Engineer: The surface this binder covers on its target, a bacterial restriction endonuclease, comprises an exposed strand, a neighboring helix and nearby loops.

The target sequence is MQELVSGILKGMGYKTLISPKGADRGKDIIASPDGLGLENPKIMVEVKHRTNTTMGSQEIRSFLGGLRSGDKGLYVSTGGYSKDARYEAERANIPITLIDLEMLVRLIIQHYDNFDSDTRALIPLKKIYWPV

The starting binder is HIKYKEHFVMDKPLDMSNPNDANLAFALIKYRAEQMLLDSNLFNYLSDKQLEKQLIKIFKESFGIKSKKNIKRLKKTIKKVVKKVKKIKKAQQ

Modelled complex:
């Protein structure tokens, strides 16, 4: 899942760095225009691929607590978010976007033409014709 | 004249026995089916049941859906999408 989310961000025009296990706990991916994290804004990304587990306000607060001034947050949860989690993100002083499974599949489709071959191998799609 | 538009579907099946892959697959199916119906005038030519049958055939084949459980889930998903989009298109008249 982290590799797929990284591939989507690359397809959107970002450069990404996937964190090694144990490094920068609470951040799975760092996205930035330069791919080195030297240019702002840095997008700090957390990925939770537990389709049966909804993220609550505590998970969102914990993620936000690990961010620095000037960072932007991106949280990806395939299990979605509670209303309290969405409220916590809305009221946060640090900009944060919450991605659920429905938004994730929209992003895959919208940016698929810009995916590299490694990312396409994770979710291989083809085009079919359908009447307008 | 009938015009056609390209739409993404699965090229290689996901592991439908894996719950995470199955849930991703059905999220993709839901989104694709909605867009295919929204982008077309097929409700003017085909009944709800005819549209359901064609979409079920396409996605069953493309996504490699074989188990009785997943076929039942596909039929339910497509029925809901057809109903939803028909309501949207009526509201846009």
């Amino acid at each position: 899942m982290q590799e797929l989310v990284s591939g989507i961000l690359k397809g959107m025009g970002y450069k990404t760095l996937i964190s090694p296990k144990g490094a920068d706990r609470g951040k799975d991916i760092i996205a930035s225009p330069d791919g080195l994290g030297l240019e702002n804004p840095k997008i700090m990304v957390e990925v939770k691929h537990r389709t049966n587990t909804t993220m609550g306000s505590q998970e969102i607060r914990s993620f936000l607590g690990g961010l620095r001034s000037g960072d932007k947050g991106l949280y990806v949860s395939t299990g979605g978010y509670s209303k309290d989690a969405r409220y916590e993100a809305e009221r946060a002083n640090i900009p944060i976007t919450l991605i659920d499974l429905e938004m994730l599949v929209r992003l895959i489709i919208q940016h698929y033409d810009n995916f590299d071959s490694d990312t396409r191998a994770l979710i291989p799609l083809k085009k079919i014709y359908w009447p307008v | 004249h009938i015009k056609y538009k390209e739409h993404f579907v699965m090229d290689k099946p996901l592991d439908m026995s894996n719950p995470n892959d199955a849930n991703l697959a059905f999220a993709l199916i839901k989104y694709r089916a909605e867009q295919m119906l929204l982008d077309s005038n097929l409700f003017n030519y085909l009944s709800d049941k005819q549209l359901e049958k064609q979409l079920i055939k396409i996605f069953k084949e493309s996504f490699g859906i074989k188990s009785k459980k997943n076929i039942k889930r596909l039929k339910k998903t497509i029925k809901k999408v057809v109903k939803k989009v028909k309501k949207i298109k009526k509201a846009q008249q």

How do they fit together?

Analyst: The binder's first strand pairs with the target's strand around Lys126 to Trp130, while its first helix lies against target Leu101, Val105 and Ile109. All structures and binding effects here are computed, with no experimental test.

Engineer: What does V9I do? Binder Val9 rests against target Lys126 and Ile128.

Analyst: The mutant is predicted to bind about as well. Isoleucine keeps both contacts and the backbone hydrogen bond to Lys126. Both side chains are beta-branched, which suits a strand.

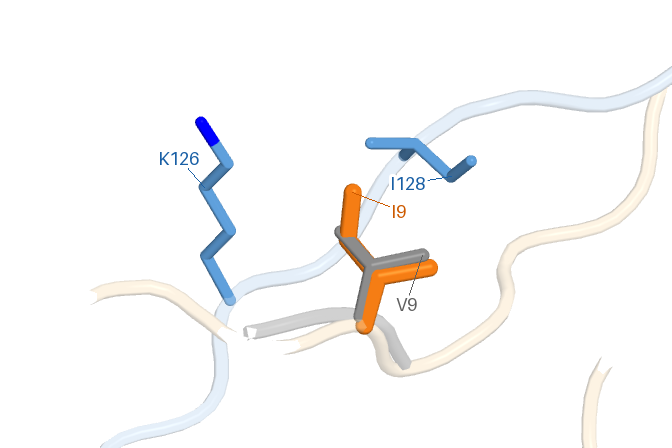
V9I beside target Lys126 and Ile128, with the old side chain gray, the new one orange and target residues blue. Throughout, dashed lines are the polar contacts of just the one model drawn; the discussion ignores those that don't recur across predictions.

Engineer: And V9Q, A27F and N41W together? Besides Val9's strand contacts, Ala27 meets target Leu101 and Val105, and Asn41 grazes target Val132.

Analyst: Predicted binding is far worse, and no reliable arrangement emerges. A polar strand residue or either bulky ring could be responsible.

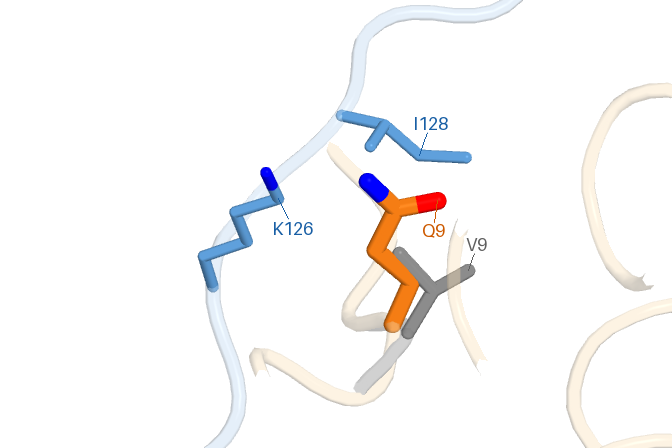
V9Q with target Lys126 and Ile128.

Engineer: What about D39E? Binder Asp39 only brushes target Val132.

Analyst: Predicted binding is essentially unchanged. Glutamate keeps the charge and stays just as peripheral.

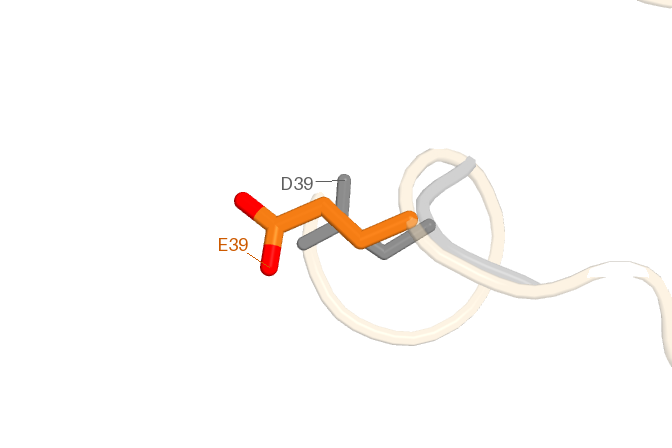
D39E, with no target residue close enough to draw.

Engineer: Binder Tyr4 lies against target Tyr129, Trp130 and Pro131. How does Y4F fare?

Analyst: It is predicted to bind much the same. Phenylalanine covers the same residues, so the hydroxyl appears dispensable.

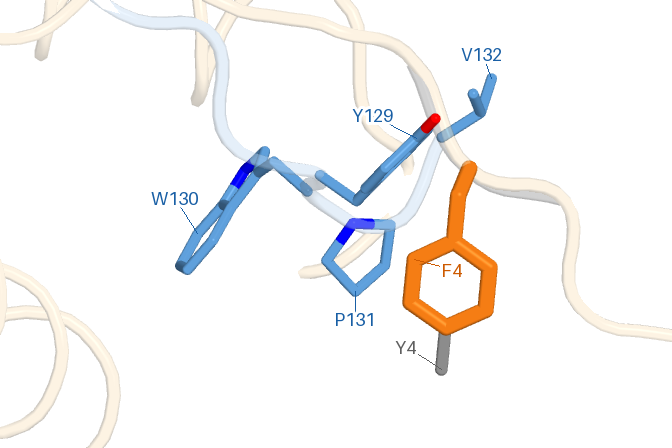
Y4F with target Tyr129, Trp130, Pro131 and Val132.

Engineer: Consider M10L, L24E and S40F. Met10 contacts target Ile123 and Pro124, Leu24 skims target Leu101, Val105 and Ile123, and Ser40 touches target Val132.

Analyst: This mutant is predicted to bind far worse, with no trustworthy placement. Putting glutamate's charge beside a hydrophobic patch is a plausible cause, but the other mutations could contribute.

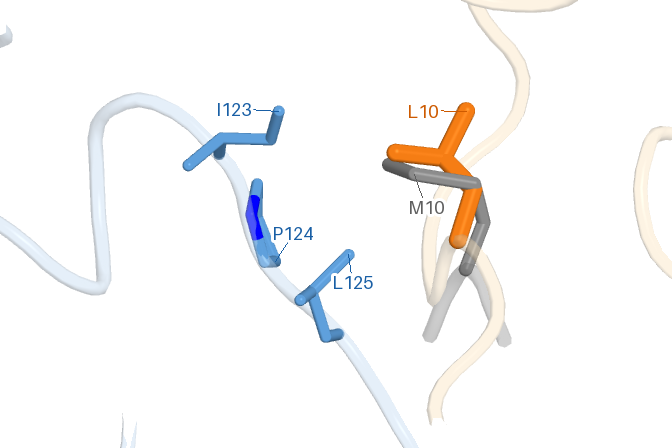
M10L with target Ile123, Pro124 and Leu125.

Engineer: What of Y31H, D39N and L42F? Tyr31 sits on target Arg106 and Ile109, Asp39 is marginal, and Leu42 meets target Trp130 and Pro131.

Analyst: The combination is predicted to bind worse. His31 adds target Val105, which binder Ala27 loses. Phe42 gains a backbone hydrogen bond to target Val132 but leaves Trp130, which binder Phe43 now touches. Poorer hydrophobic cover from histidine or the rearrangement around Trp130 might explain it.

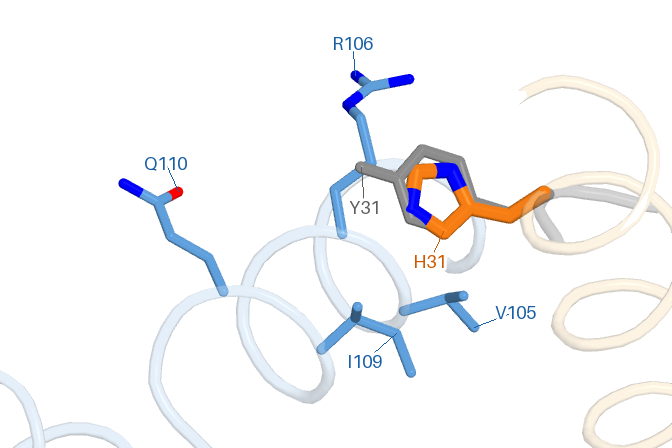
Y31H with target Val105, Arg106, Ile109 and Gln110.

Engineer: Binder Asp11 contacts target Pro124, Leu125 and Lys126, with a backbone hydrogen bond to Pro124. What happens with D11L?

Analyst: Predicted binding gets worse. Leucine retains those contacts, so they don't explain the drop, though binder Arg32 slips off target Ile109. Perhaps a negative charge is useful near Lys126.

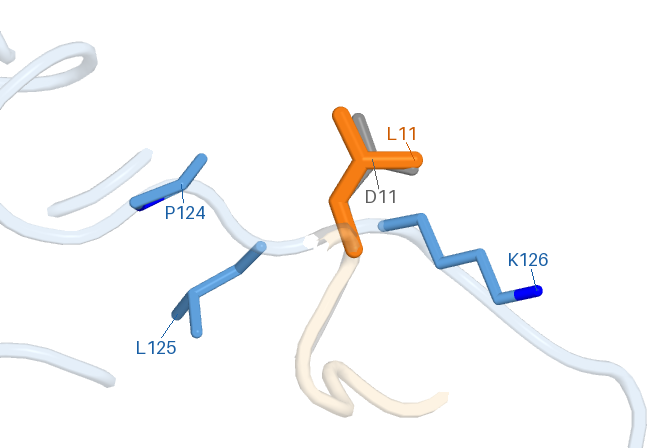
D11L with target Pro124, Leu125 and Lys126.

Engineer: And D11Y, replacing that same aspartate?

Analyst: It too is predicted to bind worse. Tyrosine shifts to target Ile123 and Pro124, giving up Leu125, Lys126 and the backbone bond. Both replacements remove the charge, and the ring may also disturb the end of the strand pairing.

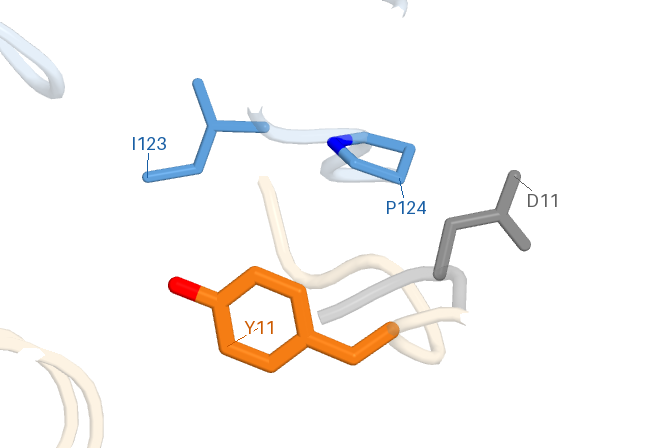
D11Y with target Ile123 and Pro124, the old binder overlaid on the new pose.

Engineer: Suppose H7Y joins V9I and D39E. His7 rests on target Trp130 and bonds to Ile128 through the backbone, Val9 lies alongside, and Asp39 skims target Val132.

Analyst: This mutant is predicted to bind better and becomes the current lead, with all three mutations. Tyr7 keeps histidine's contacts and reaches target Val132. Binder Lys5 replaces Lys3 in packing against Val132, and binder Arg32 loosens from target Ile109. Since V9I and D39E were each neutral alone, the likeliest cause is tyrosine's larger ring covering more hydrophobic surface.

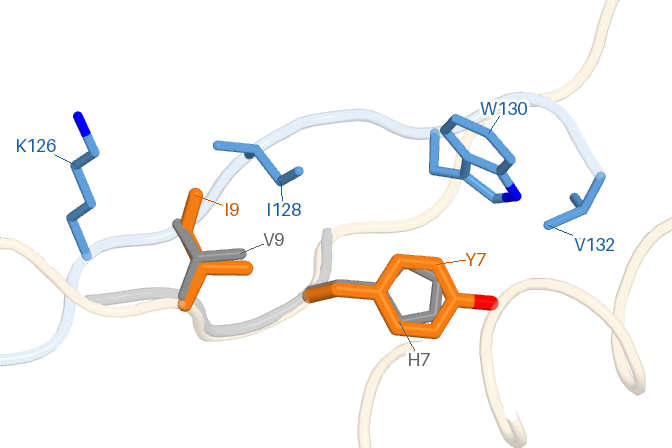
H7Y and V9I with target Lys126, Ile128, Trp130 and Val132.

Engineer: In the current lead, Arg32 hardly reaches target Ile109. What does R32I do?

Analyst: It is predicted to bind better, so the current lead now includes it. Ile32 settles against Ile109, where a compact hydrophobic side chain probably fits more comfortably than a long, charged one. Elsewhere, binder Ile58 gains target Ile128, Met10 loses target Ile123, and Ser40 trades its contact with target Val132 for a hydrogen bond to the Pro131 backbone.

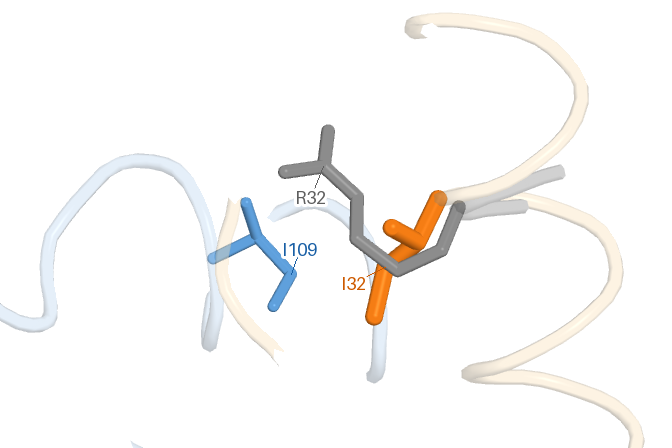
R32I with target Ile109.

Engineer: How about Y7D? Tyr7 covers target Trp130 and Val132.

Analyst: The mutant is predicted to bind far worse. Asp7 keeps the backbone bond to target Ile128 but loses both side-chain contacts, and binder Ile58 also leaves Ile128. Strand pairing alone seems insufficient when a short, charged group replaces the ring on this hydrophobic patch.

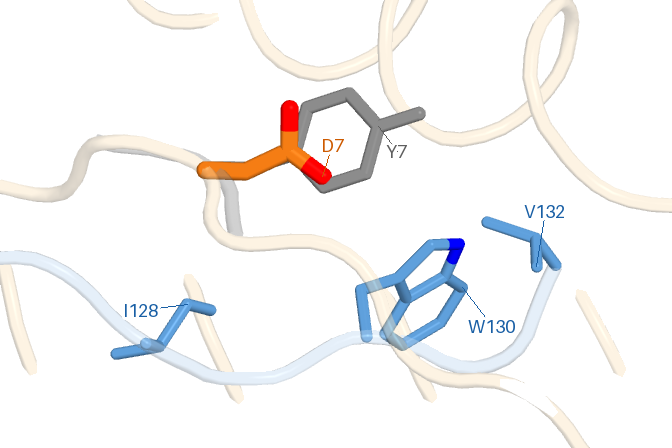
Y7D with target Ile128, Trp130 and Val132.

Engineer: And L42I, where binder Leu42 touches target Trp130 and Pro131?

Analyst: There is little predicted change in binding. Ile42 holds Trp130 and releases Pro131, which binder Ile2 picks up, while binder Ser40 and Asn41 engage target Val132. Those gains may offset the loss.

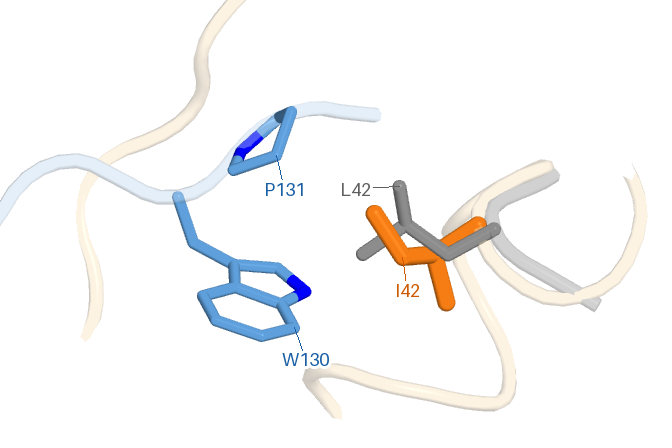
L42I with target Trp130 and Pro131.

Engineer: Binder Leu37 has no consistent contact with the target. Does L37V matter?

Analyst: It is predicted to bind similarly. Valine also stays clear of the target. Binder Leu51 gains target Trp130, while binder Asn23 loses its hydrogen bond to target Thr51, suggesting that bond is not essential.

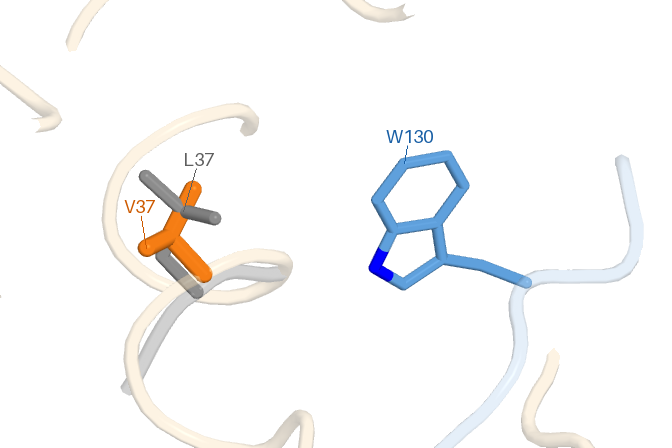
L37V with target Trp130.

Engineer: What about H1D, I9V and D11E? His1 has no lasting contact, Ile9 lies on target Lys126 and Ile128, and Asp11 spans target Pro124 to Lys126.

Analyst: Predicted binding stays level with the current lead. Asp1 remains free, and Val9 and Glu11 preserve their predecessors' contacts. That fits a preference for an acidic residue at position 11, though the mutation isn't isolated.

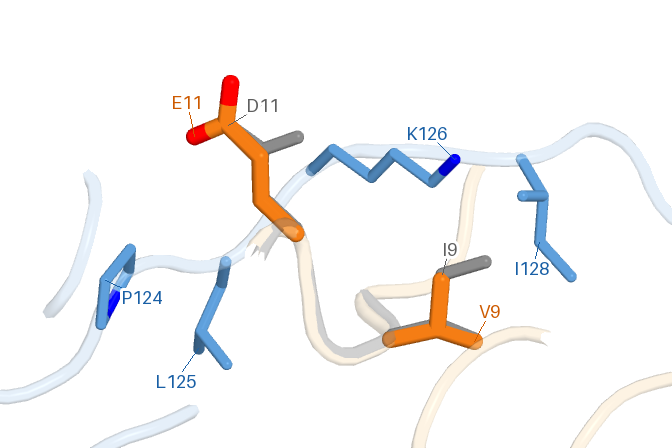
I9V and D11E with target Pro124, Leu125, Lys126 and Ile128.

Engineer: Take D11E with N23M and L28Y. Asp11 has those same contacts, Asn23 hydrogen-bonds to target Thr51, and Leu28 meets target Val105 and Ile109.

Analyst: Together they are predicted to bind far worse. Met23 trades the hydrogen bond for contact with target Leu101, and Tyr28 reaches target Leu125, which Glu11 loses. Binder Tyr7, Phe8 and Met10 lose target Val132, Ile109 and Pro124 respectively. Since Glu11 and loss of the Thr51 bond were tolerated earlier, I suspect Tyr28 crowds the binder's strand, but Met23 could share the blame.

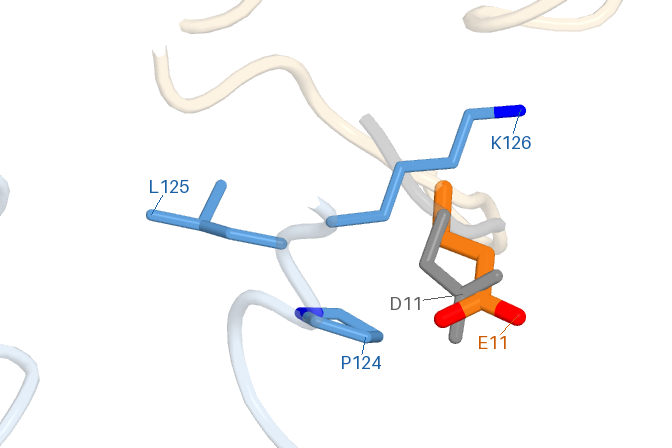
D11E with target Pro124, Leu125 and Lys126.

Engineer: And I2F, Y4M and A27F? Ile2 grazes target Pro131, Tyr4 covers target Tyr129 to Pro131, and Ala27 touches target Leu101 and Val105.

Analyst: The mutant is predicted to bind about equally well. Phe2 makes no stable contact, Met4 keeps tyrosine's partners, and Phe27 adds target Glu102, while binder Asn20 and Asn23 loosen from target Thr51. Phenylalanine can apparently fit at 27, which points toward V9Q or N41W in its earlier combination.

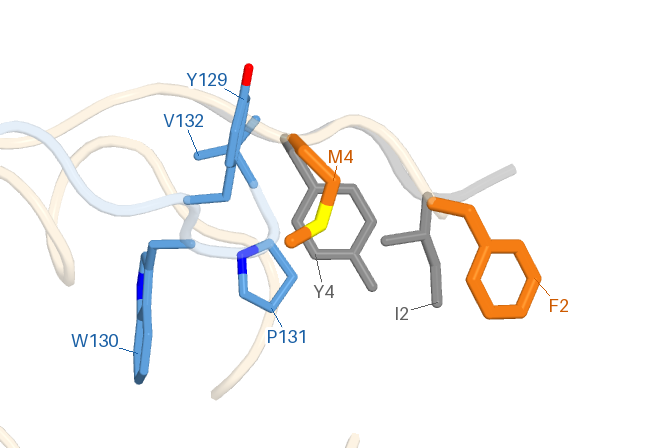
Y4M and I2F with target Tyr129, Trp130, Pro131 and Val132.

Engineer: Which design comes out best overall?

Analyst: The one carrying H7Y, V9I, R32I and D39E. It is predicted to bind far better than the start, with a confidently modeled interface.

Its sequence is HIKYKEYFIMDKPLDMSNPNDANLAFALIKYIAEQMLLESNLFNYLSDKQLEKQLIKIFKESFGIKSKKNIKRLKKTIKKVVKKVKKIKKAQQ

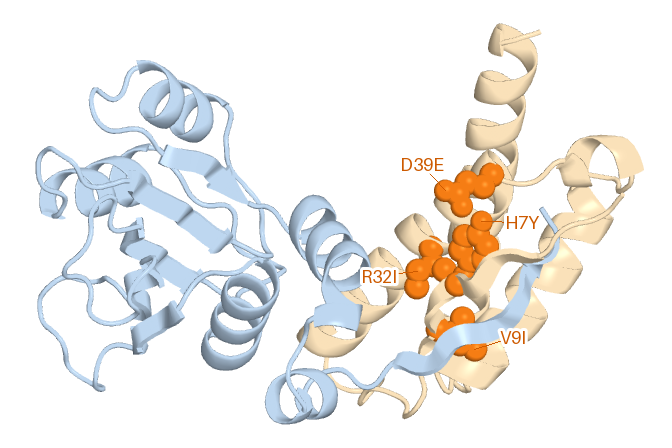
The whole final complex, with the target pale blue, the binder pale orange and side chains that differ from the start as orange spheres.

Engineer: So what does this target want from a binder?

Analyst: The predictions favor a strand paired along target Pro124 to Val132, backed by hydrophobic packing. On the binder, they favor tyrosine at 7 over target Trp130 and Val132, and isoleucine at 32 against target Ile109. Position 9 accepts valine or isoleucine, position 4 an aromatic ring or methionine, and position 11 seems to prefer an acid.

Binder Phe8, Leu28 and Tyr31 also cover target Ile109, while Met36, Leu42, Leu55 and Ile58 surround target Trp130. Binder Glu6 and Lys30 form salt bridges with target Lys127 and Glu102, although their importance is untested.

The predictions argue against aspartate at 7 and leucine or tyrosine at 11. More tentatively, because these appeared only in combinations, they discourage glutamine at 9, charge at 24 and a bulky ring at 28.